Mutating a helical minibinder against a methyltransferase small domain-containing protein

The target is a methyltransferase small domain-containing protein from Nitrospinaceae, and its sequence here may cover just one domain. The binding site is a largely helical surface bordered by strands.

Target sequence: MTTSIFSAPLVIKQSNDGYRHSIEPFLLAYFANLLPGYRILDIGTGCGIIPLLTSIKIKLDEIVAIEIQKPLYDLAVINMSINGILDNVNLCHADFTGPTINPKDGLFDTIISNPPYRKLNTGRMNPNQEKAIARHEISMDLNSLLDKTSSLLKHGGTFIMTYPLLRLNEVQKKLYSNKLFPSRLLYIHGSRDADARIFLIESIKNRKVKCVIEKPLFIYNESGSYSKEMEKIYASFNYFNRTHYIEEE

Starting minibinder, 68 residues: SKSKKEIIKELYAEFDRLAAEAERRGIGKKLVKKLKHIAKVAREGDFSDDMIINALLGLIKALRKLLA

The target's Tyr73, Leu75, Val77, Ile78, Ile82 and Leu86 offer hydrophobic surface, interspersed with the polar Asp74, Ser81 and Asp87, and a strand carrying Asn90 and Leu91 lies alongside. The binder meets this site with its second and third helices and the loop between them.

Every structure and every verdict on binding here comes from prediction, with nothing measured. Each design is made from the current lead, the best sequence so far, and compared with it. Mutations always refer to the binder.

1. Leu59Gly removes a helix 3 side chain that only grazes the target's Ser81. Predicted affinity increases, and this design becomes the current lead. Gly59 also makes only marginal contact with Ser81, but the binder's Ile38 now rests against that serine. Removing bulk may let the helices settle closer to the target.

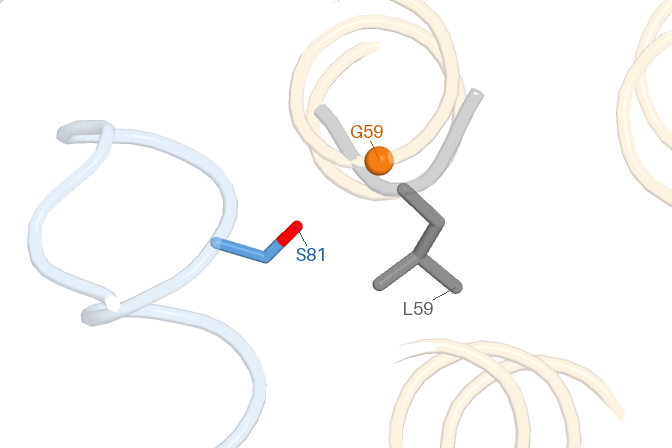
Leu59Gly beside the target's Ser81, with the old side chain in gray, the new residue in orange and target residues in blue. The close-ups each come from a single predicted structure, whose polar contacts are dashed; the text goes by what most predictions agree on, which may be fewer bonds.

2. Leu35Phe enlarges a helix 2 residue lying against the target's Leu86, while Asp50Asn neutralizes a helix 3 residue that brushes the target's Tyr245. Predicted affinity is essentially unchanged, so neither is kept. Phe35 retains the Leu86 contact, joined by the binder's Leu31 and Ile38, and Asn50 hydrogen-bonds to the target's Glu249. Extra contacts evidently need not improve a prediction.

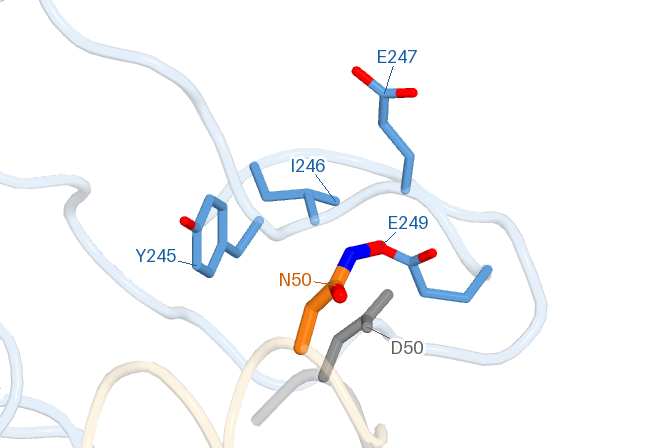
Asp50Asn with the target's Tyr245, Ile246, Glu247 and Glu249.

3. Ala42Val, Phe47Gln, Ala55Tyr and Ala62Tyr come together. The loop residue Phe47 covers the target's Asp74, Leu75 and Ile78, and Ala55 in helix 3 sits against Ile78 while its backbone hydrogen-bonds to the target's Ser81. Ala42 in helix 2 and Ala62 in helix 3 skim the target's Ile78 and Leu86, respectively. The design underperforms badly in silico and is dropped. No reliable binding arrangement emerges. Losing the aromatic ring and crowding the alanine sites are both plausible causes, which this design cannot separate.

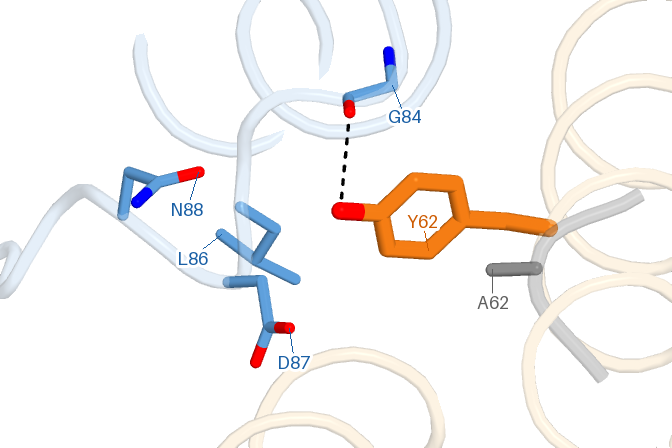
Ala62Tyr with the target's Gly84, Leu86, Asp87 and Asn88.

4. Lys30Arg and Val41Leu in helix 2 accompany Asp46Asn in the loop and Asp49Lys in helix 3. Of the old residues, only Val41 has steady target partners: Asp74, Val77 and Ile78. The combination outperforms the current lead in silico, and all four mutations carry forward. Arg30 reaches the target's Asn90, Leu41 keeps Asp74 and Ile78, Asn46 grazes the target's Lys13, and Lys49 has no lasting contact. The binder's Lys34 shifts its hydrogen bonding from the target backbone at Leu86 and Val89 to Leu91, and both it and the binder's Leu31 settle against Leu86. The binder's His37 loses its hydrogen bond to the target's Tyr73. A better fit along the strand may explain the gain, though this comparison singles out no mutation.

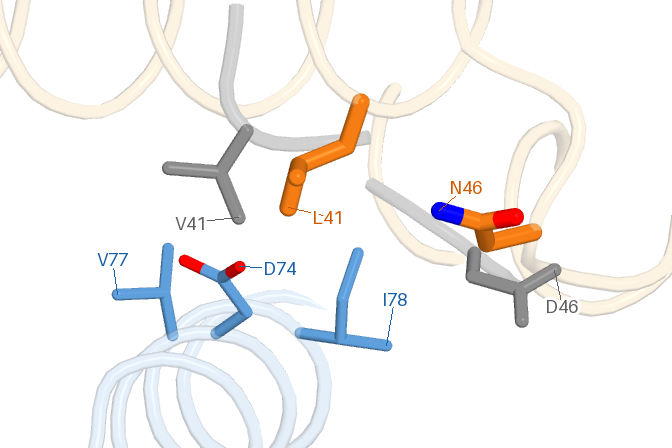
Val41Leu and Asp46Asn with the target's Asp74, Val77 and Ile78.

5. Tyr12Asn replaces a helix 1 aromatic residue that has no steady contact with the target. Predicted affinity increases, making this the current lead. Asn12 does not engage the target either, so the contacts leave the gain unexplained.

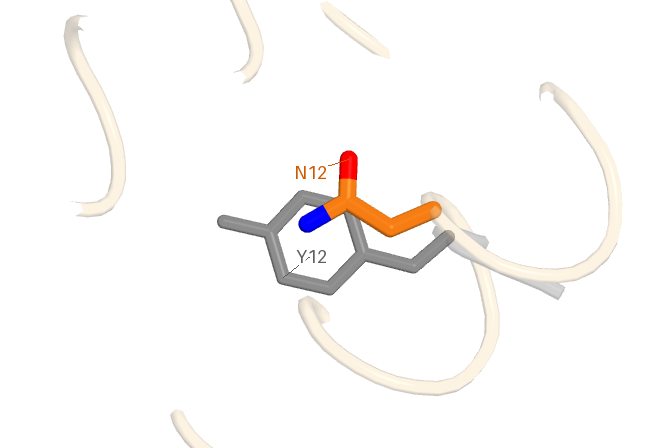
Tyr12Asn, with no target residue near enough to draw.

6. Leu31Arg, Lys34Met, Phe47Glu and Gly59Ser span both interface helices and the loop. In the current lead, Leu31 lies against the target's Leu86 and Asp87, Lys34 engages its Leu86 and Leu91, and Phe47 covers its Asp74 and Leu75. The Gly59 backbone by now hydrogen-bonds to the target's Ser81. Predicted affinity decreases sharply, and the mutations are discarded. The binder cannot be placed with confidence. Glutamate may be repelled by Asp74, arginine may suit Leu86 poorly, and methionine cannot donate lysine's hydrogen bond, but their shares in the loss are unknown.

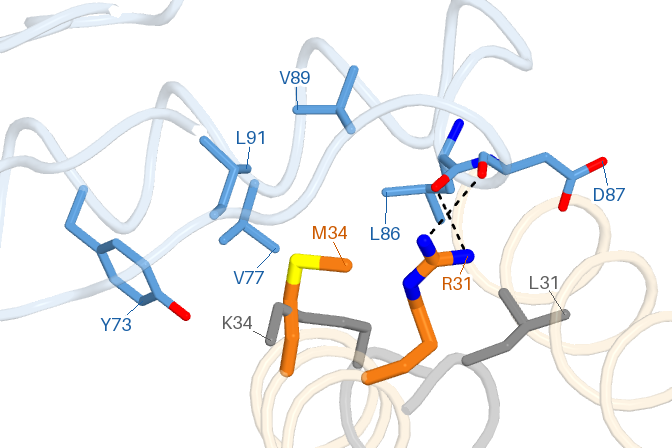
Lys34Met and Leu31Arg with the target's Tyr73, Val77, Leu86, Asp87, Val89 and Leu91.

7. Ala13Glu adds a charge at a helix 1 position with no regular target partner. The design performs about level with the current lead in silico and is not adopted. Glu13 remains off the interface, which probably explains the tolerance. The binder's Met51 loses contact with the target's Ile78 at no evident cost.

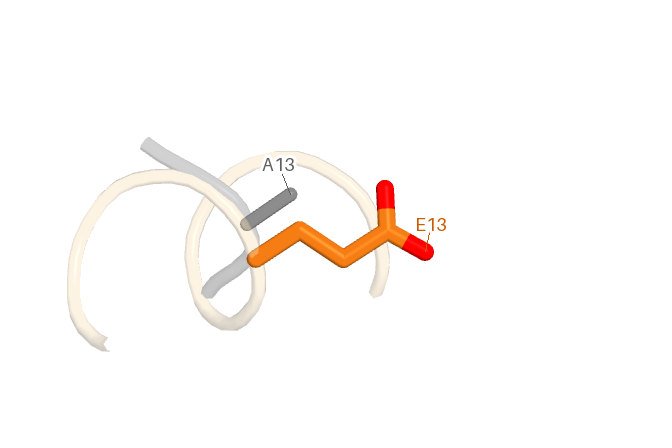
Ala13Glu, with no target residue within drawing distance.

8. Arg30Lys restores the starting residue where arginine lies against the target's Asn90. Predicted affinity decreases, so arginine stays. Lys30 finds no steady partner, and the hydrogen bond from the binder's Lys34 moves from the target's Leu91 back to Val89. Since both side chains are positive, arginine's longer reach and flat guanidinium group probably matter more than charge alone. This isolated reversal suggests that Arg30 contributes to the gain in design 4.

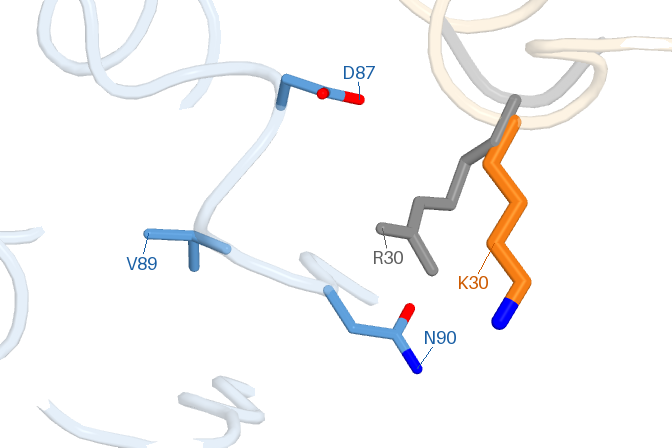
Arg30Lys with the target's Asp87, Val89 and Asn90.

9. Arg30Lys, Leu41Val and Asn46Asp restore starting residues, alongside Gly59Ile. Beforehand, Arg30 touches the target's Asn90, Leu41 its Asp74 and Ile78, and the Gly59 backbone its Ser81, while Asn46 has no steady partner. This design underperforms in silico and is set aside. The binder shifts position: Lys30 and Asp46 lack stable contacts, Val41 regains the target's Val77, and Ile59 merely brushes Ser81. The starting hydrogen bonds of the binder's Lys34 and His37 return, but its Leu31 and Lys34 no longer pack against the target's Leu86. Losing arginine likely contributes, and renewed bulk at position 59 may too.

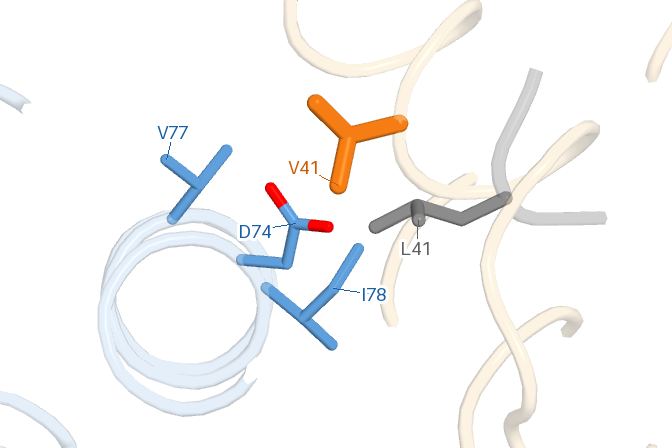
Leu41Val with the target's Asp74, Val77 and Ile78.

10. Arg30Lys is paired with Arg64Lys. Arg30 contacts the target's Asn90, whereas Arg64 in helix 3 has no consistent partner. Predicted affinity decreases, leaving the current lead in place. Lys30 scarcely reaches Asn90, and Lys64 stays unengaged. The binder's Lys34 leaves the target's Leu91 for the backbone of Leu86 and Val89, and the binder's Met51 trades the target's Ile78 for Val11. Given design 8, the change at position 30 could suffice to explain the loss.

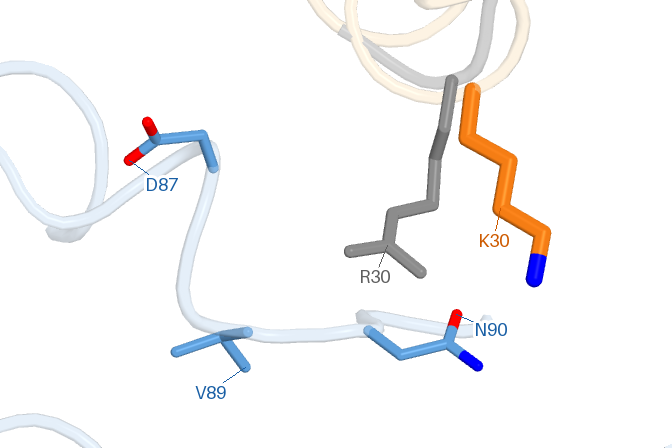
Arg30Lys near the target's Asp87, Val89 and Asn90.

11. Ala55His introduces a ring where alanine nestles against the target's Ile78 and makes a backbone hydrogen bond to its Ser81. A large decrease in predicted affinity follows, and alanine is retained. The model offers no dependable complex. A backbone this close to the target probably leaves little room beyond a methyl group, which also fits the result with Ala55Tyr in design 3.

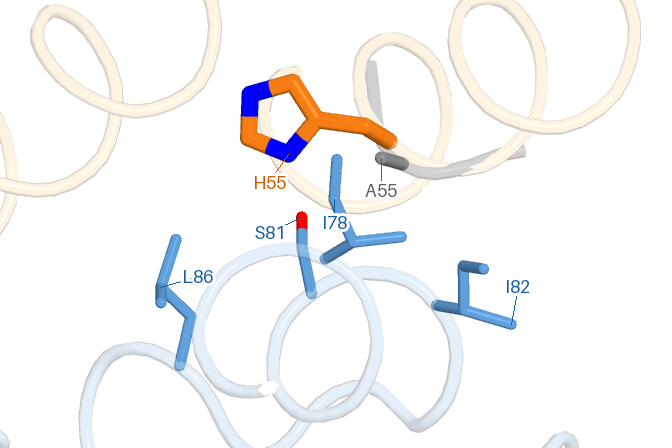
Ala55His laid onto the earlier design's pose, with the target's Ile78, Ser81, Ile82 and Leu86.

12. Leu31Val, Phe47Glu, Gly59Gln and Lys61Gln are combined. Leu31 contacts the target's Leu86 and Asp87, Phe47 its Asp74 and Leu75, and Gly59 its Ser81, while Lys61 in helix 3 has no steady partner. In silico the design underperforms by a wide margin, and it is discarded. Its placement on the target is uncertain. As in design 6, an acid replaces the loop's ring and position 59 gains a side chain, so both are suspects, although neither is isolated.

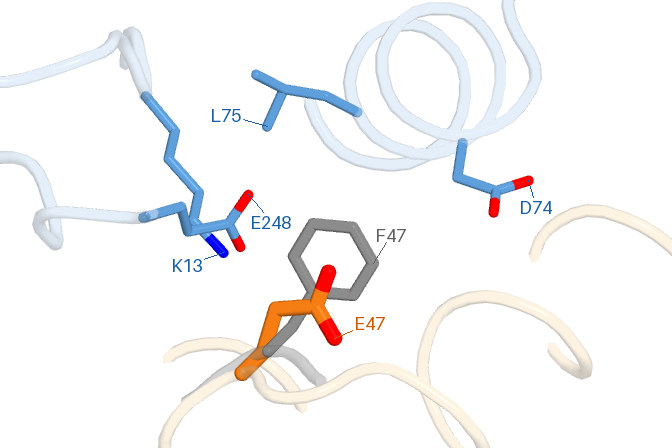
Phe47Glu laid onto the earlier design's pose, with the target's Lys13, Asp74, Leu75 and Glu248.

13. Phe15Ala and Ala19Val shrink one helix 1 residue and enlarge another a turn away, neither in steady contact with the target. The design outperforms the current lead in silico and replaces it. The new residues also stay off the interface, so contacts offer no explanation. Altered packing within the binder is one possibility.

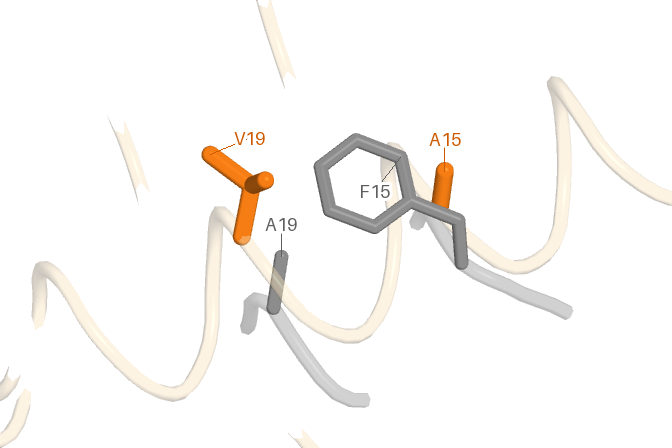
Phe15Ala and Ala19Val, with no target residue close enough to show.

14. Leu41Phe and Phe47Gly add a ring to helix 2 and remove one from the loop. Both old residues touch the target's Asp74 and Ile78, and Phe47 also covers its Leu75. Predicted affinity decreases steeply, so neither mutation is kept. Phe41 holds only Ile78, and Gly47 has no steady contact. The binder moves, bringing its Lys34 onto the target's Val77 and its Ala62 onto the target's Leu86 and Asp87. The loop has probably lost an anchor, though the bulkier residue 41 may also interfere.

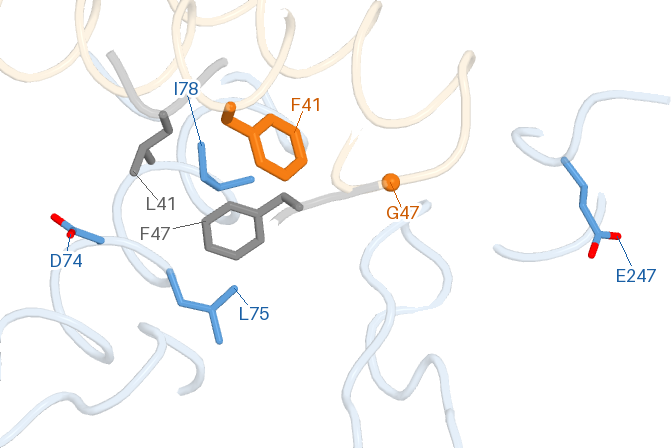
Leu41Phe and Phe47Gly with the target's Asp74, Leu75, Ile78 and Glu247.

15. Met51Thr shortens a helix 3 side chain that lies against the target's Val11, Ile78 and Tyr245. Predicted affinity holds roughly steady, and the current lead stands. Thr51 contacts the target's Lys13 instead, suggesting that methionine's hydrophobic contacts are dispensable or that the new contact offsets their loss.

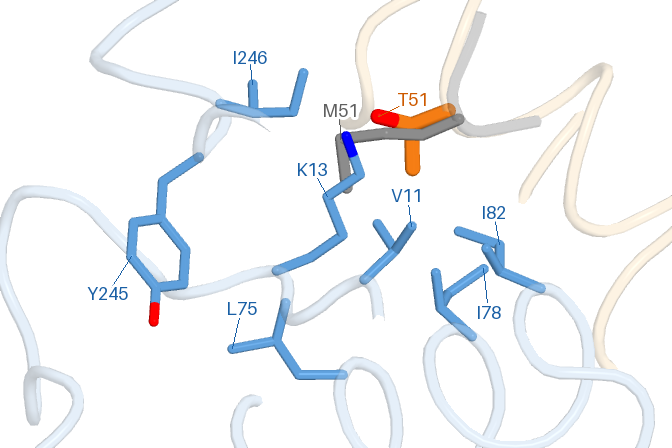
Met51Thr with target residues including Val11, Lys13, Ile78 and Tyr245.

The best overall is design 13, which far outperforms the starting binder in silico. It carries Tyr12Asn, Phe15Ala, Ala19Val, Lys30Arg, Val41Leu, Asp46Asn, Asp49Lys and Leu59Gly.

Final sequence: SKSKKEIIKELNAEADRLVAEAERRGIGKRLVKKLKHIAKLAREGNFSKDMIINALLGGIKALRKLLA

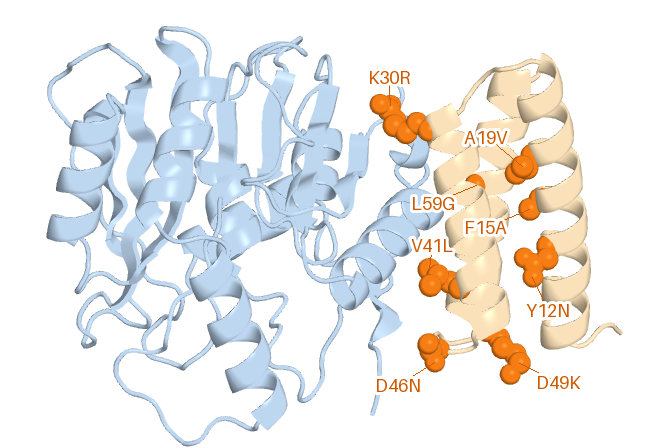
The final complex, with the target in pale blue, the binder in pale orange and side chains that differ from the start as orange spheres.

Near the target's strand, the predictions favor long, positive side chains on binder helix 2. Arginine is preferred to lysine at position 30. In the confidently modelled final complex, it lies against the target's Asn90, forms a salt bridge with Glu62 and hydrogen-bonds to the Asp87 backbone. The binder's Lys34 hydrogen-bonds to the target's Tyr73 and Leu91 backbone, and farther along, the binder's His37 bonds to the target's Asp74.

Across the helical surface, the favored designs keep hydrophobic side chains: Leu31 against the target's Leu86, Ile38 against its Val77, Leu41 against its Ile78, and Phe47 over its Asp74, Leu75 and Ile78. Where helix 3 passes the target's Ser81, the predictions favor the small Ala55 and Gly59, whose backbones hydrogen-bond to it. Binder positions 13, 35, 50 and 51 tolerate the substitutions tried, and helix 1 can raise predicted affinity without steady target contact.

The predictions argue against bulk at binder position 55, lysine at 30 and probably large residues at 59. They also caution against replacing Phe47: every design lacking it underperforms greatly in silico, although each carries other mutations too.